# Side-chain swaps in a minibinder against 8-oxo-dGTP diphosphatase

The binder covers a largely nonpolar stretch of strands on 8-oxo-dGTP diphosphatase from Actinomycetes, together with a neighboring loop and helix. All structures here are predicted, and every binding outcome is inferred from them without measurement.

Target: MVGAAIVLDGRVLACARTHPPGAAGKWEFPGGKVESGETETDALIRECREELGVAITVGDRVGPDQPLGHGRSVLRVYLAGLLGPAQPTALEHSALRWLAADELDQVTWLPADRPIVAELRPLLHAGSRRHDG

Starting binder, 73 residues: MSEEEEIRRELREYMEAFEELLRERIRRGVSPEEIARELHEFEARFVRRVRNRLLRFLFQQYFWEVLRRLLAQ

In silico complex, binder last:
């Protein structure tokens, strides 16, 4: 499982889940499973096009590997940037939000994403134009 | 001067020269797709050399902003 922490102008894109009922209304980074014959980067590019209708470039890992499904799989999240002018569209999510560092706690993140959000917060804070020196 | 302020100043100075080079290549008719590929390769190599996580993140943000602007043209 891979997720994209898409960053633009000191904000990260958060996506609200629609299902299952236990996850609905909670927030995540866009992404999904890595398919056979696909790299993690290829999977992120494909998933962001499918879920958001955007092209991305993939950067560094952010946060720790997060165990999922009783350790059967792992969530890995990567920093990502938008390519071109297209804005994300909620094609599979119920809502999208661009969150600044001080806005990250305004949504309820899925448990697996919370350690990633914690590591991302200081990076977003430093990248904000509100930090003039 | 704080460490963050110094990193931001160094980033700004470096990126101004880099952006001017990119504008020159655009003027010479190099395709946006080729420029984007070159920038991506350069960013990947540059990031590998930067050990400071904050500085690396700031460089990545700037490179991606330049790529986005170039591809929007």
């Amino acid at each position: 499982m891979v997720g994209a922490a898409i960053v633009l102008d000191g904000r990260v894109l958060a996506c609200a889940r629609t299902h299952p009922p236990g996850a609905a209304g909670k927030w995540e980074f866009p992404g999904g499973k890595v398919e056979s014959g696909e790299t993690e980067t290829d999977a992120l590019i494909r998933e962001c096009r499918e879920e958001l209708g955007v092209a991305i470039t993939v950067g560094d890992r952010v946060g720790p590997d997060q165990p999922l499904g009783h350790g059967r799989s792992v969530l890995r999240v990567y920093l990502a940037g938008l390519l071109g002018p297209a804005q994300p569209t909620a094609l599979e999510h119920s809502a999208l939000r661009w969150l600044a560092a001080d806005e990250l706690d305004q949504v309820t993140w899925l448990p697996a994403d919370r350690p990633i959000v914690a590591e991302l917060r200081p990076l977003l804070h430093a990248g904000s134009r509100r930090h003039d020196g | 001067m704080s460490e963050e302020e110094e990193i931001r100043r160094e980033l700004r100075e470096y990126m101004e020269a880099f952006e001017e080079l990119l504008r020159e290549r655009i003027r010479r008719g190099v395709s946006p797709e080729e420029i984007a590929r070159e920038l991506h390769e350069f960013e990947a190599r540059f990031v590998r050399r930067v050990r400071n996580r904050l500085l690396r993140f700031l460089f990545q943000q700037y490179f991606w902003e330049v790529l986005r602007r170039l591809l929007a043209q």

The binder initially makes contact through helix 3. F57 and W64 lie on the target's strands, R53 and R56 pair with target E119 and D60, and L67, L71 and A72 meet the target loop carrying L83 and P85. Each design modifies the template, the best binder so far. Residues belong to the binder unless marked as the target's.

Design 1. With R68K, the template is predicted to remain by far the better binder. R68, on helix 3, packs against target L8, whereas the lysine variant cannot be placed reliably. Both residues are positive, so arginine's reach or flat guanidinium group may matter.

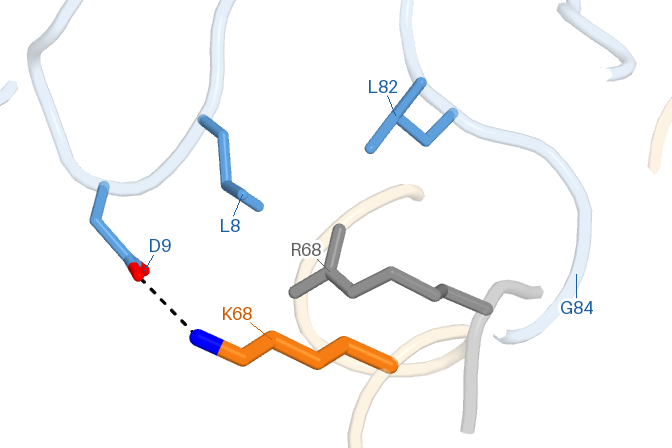
R68K beside target L8, D9, L82 and G84, with the old side chain gray, the new one orange and target residues blue. Each close-up shows one of several predicted models, with close polar atoms joined by dashes; only those that persist from model to model count as bonds in the text.

Design 2. The binder is altered by E5A, and its predicted grip stays about the same. Neither residue at this helix 1 position keeps a contact with the target. E4 gains a salt bridge to target R129 and R53 loses its packing on target E119, with no evident net effect.

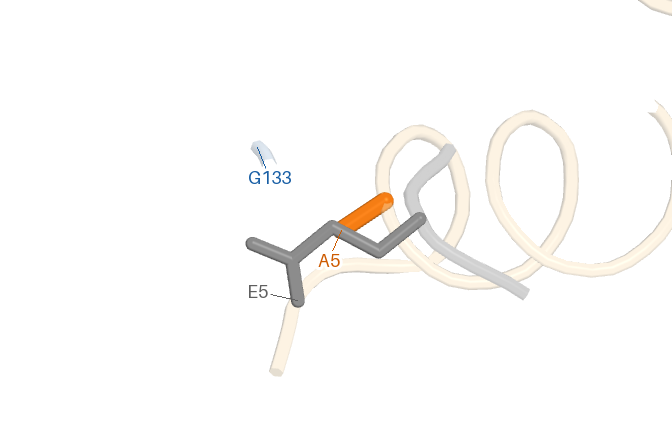
E5A with target G133.

Design 3. For A72L, predicted binding stays roughly where it was. Alanine, at the end of helix 3, touches target P85, and leucine also reaches target G84. The loop seems to accept the bulk without rewarding it.

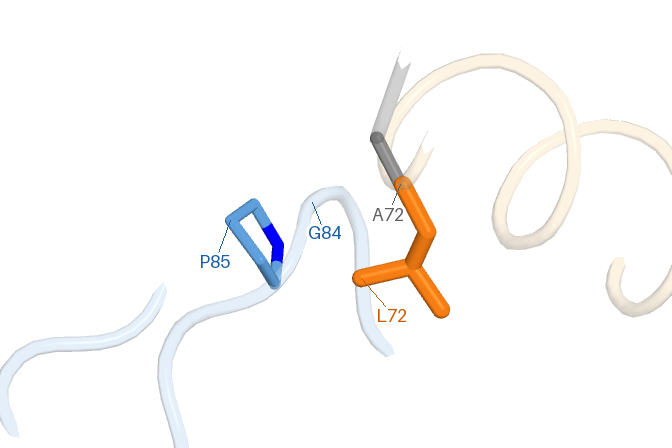
A72L with target G84 and P85.

Design 4. The binder is changed by L67A, and computed binding improves. Leucine on helix 3 packs against target L83, which alanine only grazes. Helix 2 now engages: E33 packs on target I45, A36 makes a backbone hydrogen bond to target T57, and R37 forms a salt bridge with target D42. The smaller side chain may let that helix settle onto the surface. This design becomes the template.

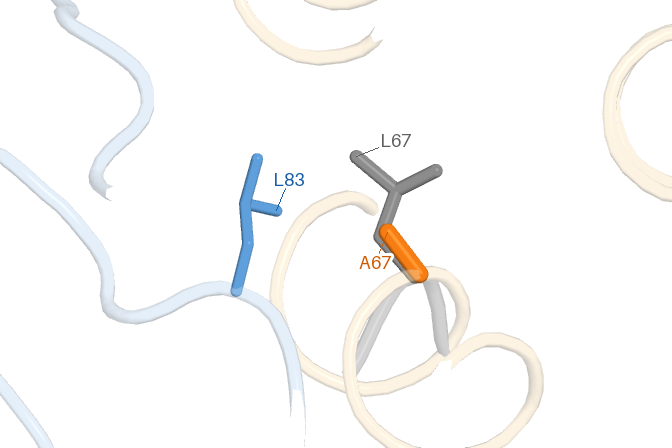
L67A with target L83.

Design 5. The swap R68Q is predicted to be unfavorable for binding. In the new template, arginine spans target L8, L82 and G84. Glutamine keeps L82 and hydrogen-bonds to the G84 backbone but loses L8. E65 also sits near target D9, a like-charge pairing that may add to the cost.

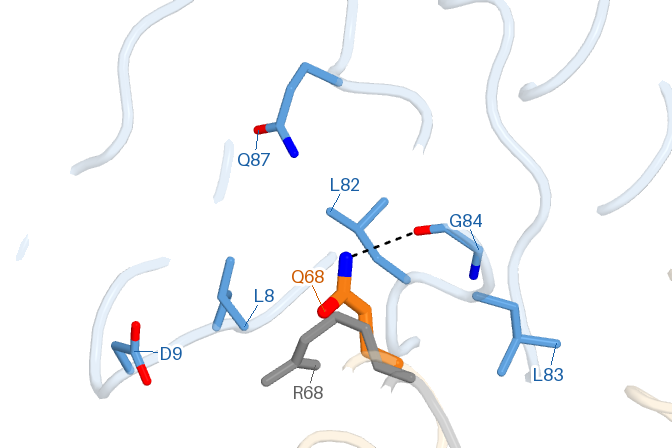
R68Q with target L8, D9, L82, L83, G84 and Q87.

Design 6. Swapping in R68K, now alongside A67, leaves a weaker predicted binder. Lysine packs on target L8 and L82 but misses G84, and E65 again approaches target D9. Neither lysine nor glutamine reproduces arginine's full span, which may explain both losses.

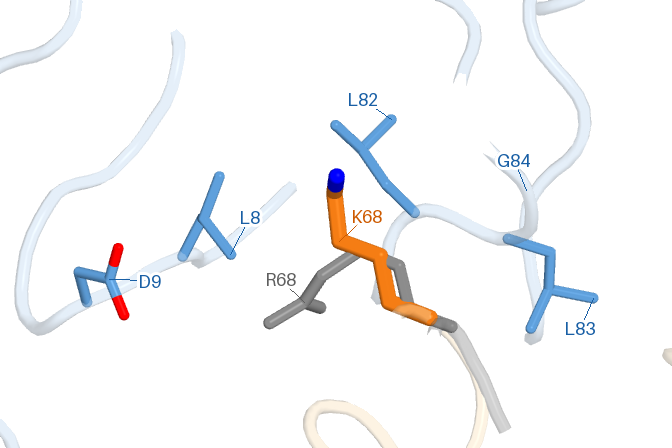
R68K with target L8, D9, L82, L83 and G84.

Design 7. With R53E, the design is expected to roughly match the template. Arginine on helix 3 forms a salt bridge with target D60, hydrogen-bonds to the backbone of target R61 and packs on target L123. Glutamate gives these up and lies near the like charge of target E119. The contacts do not explain why this is tolerated.

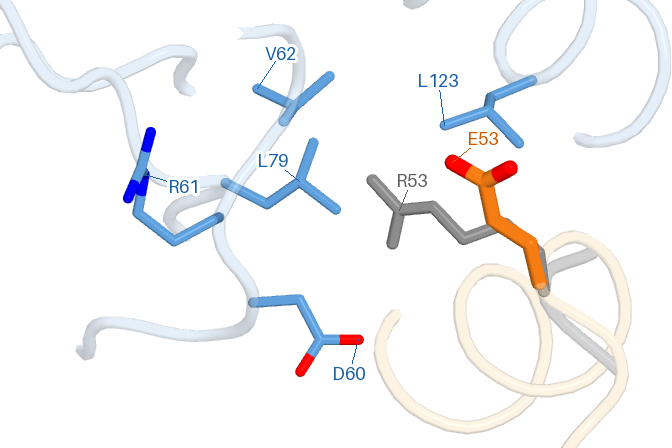
R53E with target D60, R61, V62, L79 and L123.

Design 8. L58Y leaves the modelled grip essentially unchanged. Leucine on helix 3 touches target A126 and R130, while tyrosine keeps only R130. This edge of the site appears to contribute little.

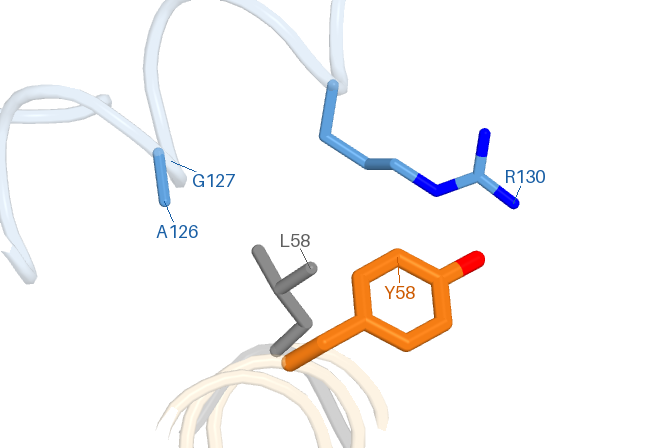
L58Y with target A126, G127 and R130.

Design 9. Under E33D/R68Q, predicted binding gets worse. The shorter acid on helix 2 keeps the salt bridge to target R49 but stops packing on it and on target I45. Q68 touches target L83 and hydrogen-bonds to the G84 backbone, losing target L8 and L82. R68Q is unfavorable alone, so E33D need not be responsible.

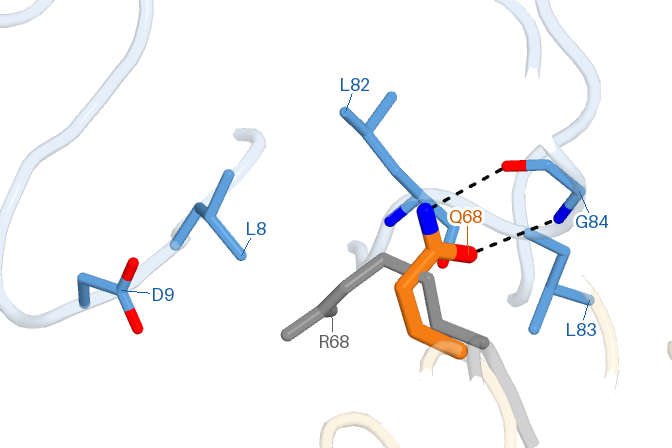
R68Q with target L8, D9, L82, L83 and G84.

Design 10. W64L brings a large impairment of computed binding. Tryptophan lies across target T57, G59, L79, A80 and G81, and the leucine variant yields no dependable complex. Glycine and alanine leave the strands' backbone exposed, a surface that probably suits a flat ring better than a branched chain.

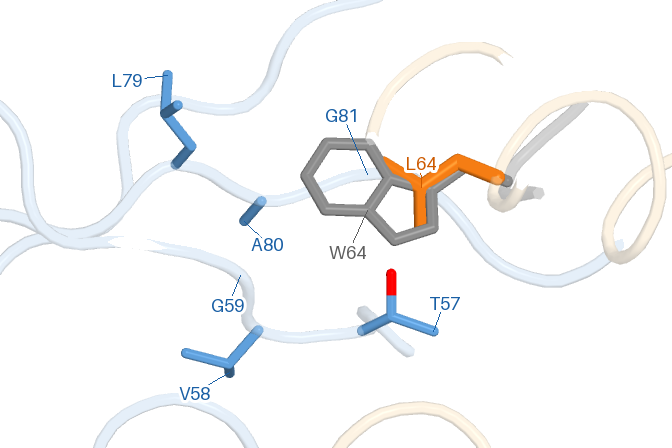
W64L with target T57, V58, G59, L79, A80 and G81.

Design 11. The pair E33Q/R68D is predicted to be strongly unfavorable, and the binder's placement becomes uncertain. Glutamine cannot keep E33's salt bridge to target R49, and aspartate puts a short acid where arginine covered target L8, L82 and G84. Either swap could contribute.

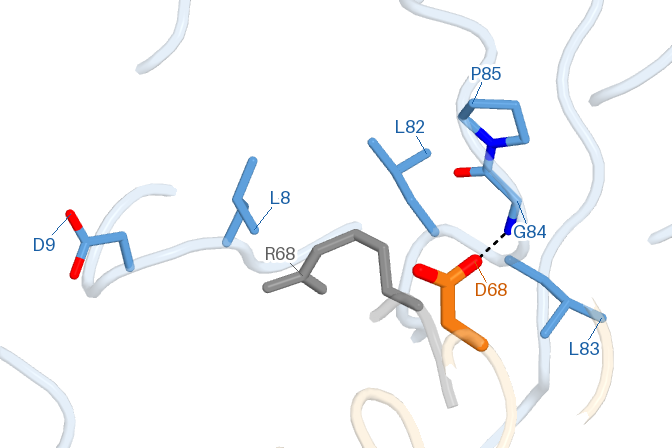
R68D with target L8, D9, L82, L83, G84 and P85.

Design 12. Introducing L39T/L71A gives a weaker predicted binder. On helix 2, threonine keeps leucine's contact with target T57 but loses target L83. A71 still touches L83, and I35 joins it, while A36 loses its backbone bond to T57. Thinner nonpolar cover around L83 is a plausible cause, though the swaps are not separated.

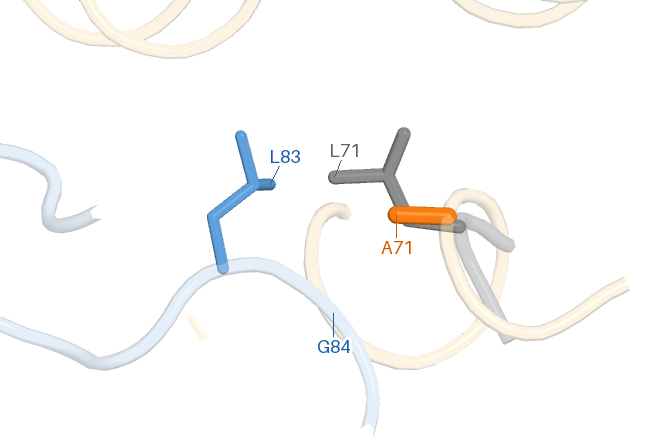
L71A with target L83 and G84.

Design 13. With R56H, the template is expected to remain the better binder. Arginine's salt bridge from helix 3 to target D60 gives way to a hydrogen bond and packing, and R53 loses its bond to the backbone of target R61. Histidine is mostly neutral and probably a poorer partner for this acid.

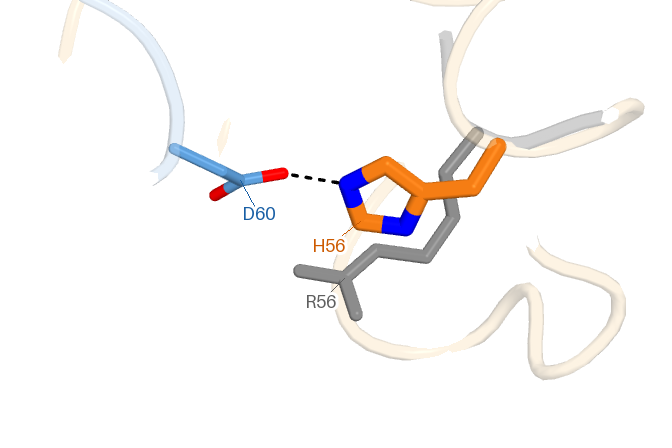
R56H with target D60.

Design 14. The binder is altered by Q61K/R68L, and its predicted grip loosens sharply. In the template, Q61 packs on target V7 and R68 on target L8, L82 and G84, but the variant has no trustworthy placement. Losing arginine fits the earlier results, leaving the effect of Q61K unresolved.

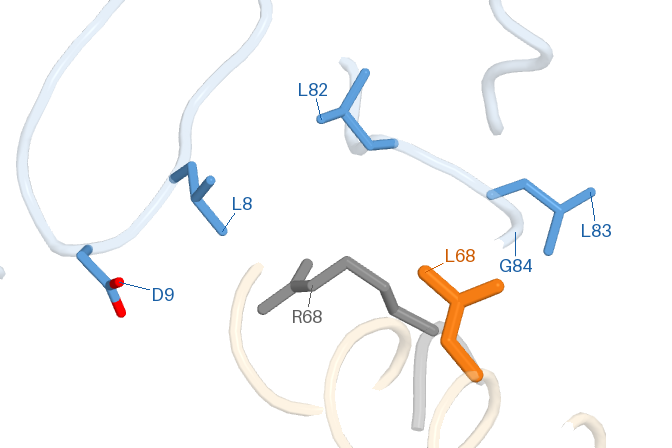
R68L with target L8, D9, L82, L83 and G84.

Design 15. For H40L, modelled binding stays about level. On helix 2, histidine's hydrogen bond to the backbone of target V58 is traded for packing on target T57 and L83, while E33 loses target I45 and R49. The new nonpolar contact may offset these losses.

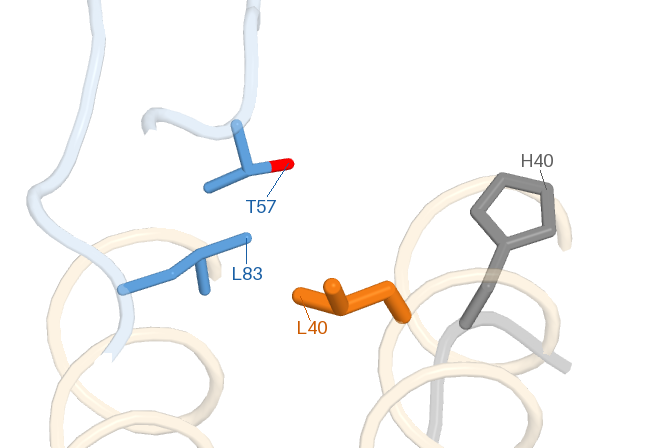
H40L with target T57 and L83, the old binder laid onto the new pose.

Design 16. The binder is changed by L54K/L71M, and predicted binding is enhanced. At position 54 on helix 3, contact shifts from target L123 to P122 while target A126 is retained. Methionine packs on target L83, as leucine did. Its flexibility may improve the fit, but the contacts offer no clear explanation and neither swap is isolated. Both pass into the template.

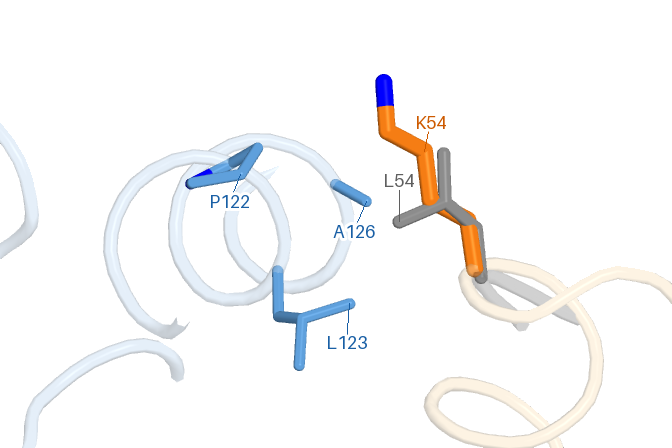
L54K with target P122, L123 and A126.

Design 17. The swap K54E is computed to be about neutral for binding. Glutamate keeps target A126, loses target P122 and forms a salt bridge with target R129. Tolerance of either charge suggests that lysine's positive charge is not essential. The template keeps K54.

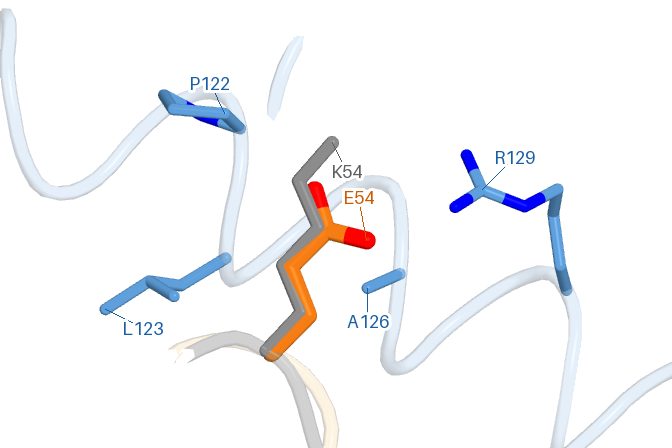
K54E with target P122, L123, A126 and R129.

Design 18. Swapping in W64F produces a much stronger predicted binder. Phenylalanine keeps tryptophan's contacts with target T57, G59, L79, A80 and G81 and adds V58. Q60 gains packing on target G59, although L39 loses target L83 and R53 loses target R61 and L123. Given the result for leucine, the site seems to favor a flat ring, with the smaller ring seating better. This design becomes the template.

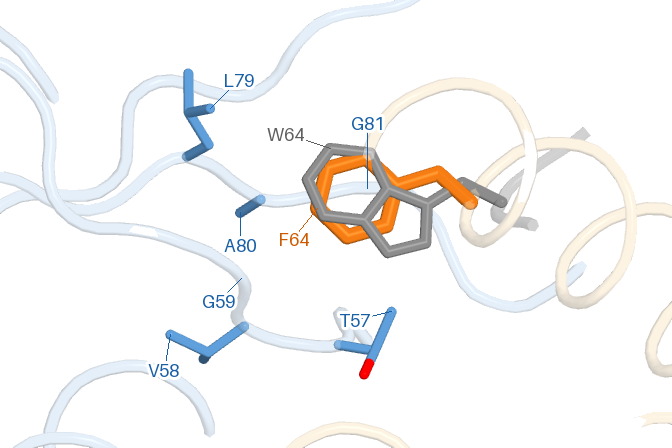
W64F with target T57, V58, G59, L79, A80 and G81.

Design 19. With R8D/Q60H, the template is predicted to stay the better binder. Position 8 on helix 1 has no lasting target contact before or after. On helix 3, histidine keeps glutamine's packing on target G59 and its bond to the backbone of target D60, and adds contacts with D60 and target L79. These gains do not explain the decline, which could come from either swap.

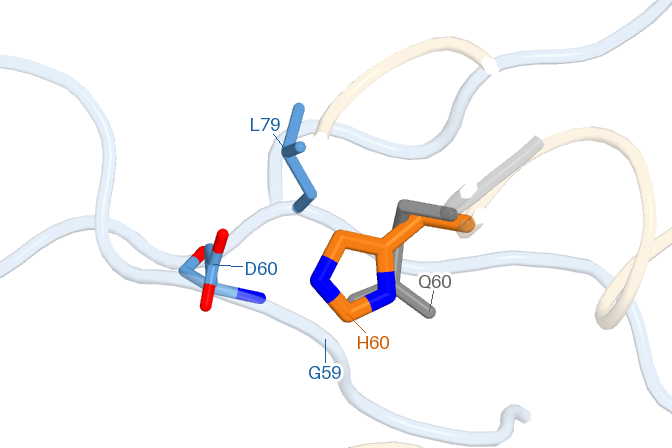
Q60H with target G59, D60 and L79.

The best binder is design 18, which carries L54K/W64F/L67A/L71M. It has a confidently modelled interface and is predicted to bind far better than the starting binder.

Final binder: MSEEEEIRRELREYMEAFEELLRERIRRGVSPEEIARELHEFEARFVRRVRNRKLRFLFQQYFFEVARRLMAQ

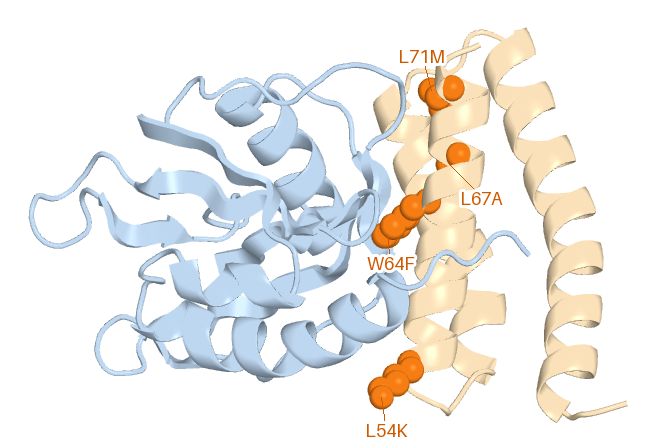
The whole final complex, with the target pale blue, the binder pale orange and side chains that differ from the start as orange spheres.

The predictions favor a binder anchored by a compact aromatic ring at position 64, lying on target T57 to G59 and L79 to G81. They also favor arginine at 68, spanning target L8, L82 and G84, and arginine at 56, paired with target D60. Alanine at 67 is preferred to leucine and accompanies helix 2 contacts with target D42, I45 and T57. The best design also places F57 on target L79, L123 and L124 and M71 on target L83, although neither is tested alone. Positions 5, 40, 53, 54, 58 and 72 tolerate the single swaps tried, with little predicted change. The changes to avoid are leucine at 64, histidine at 56, replacement of R68, and shrinking L39 and L71 together.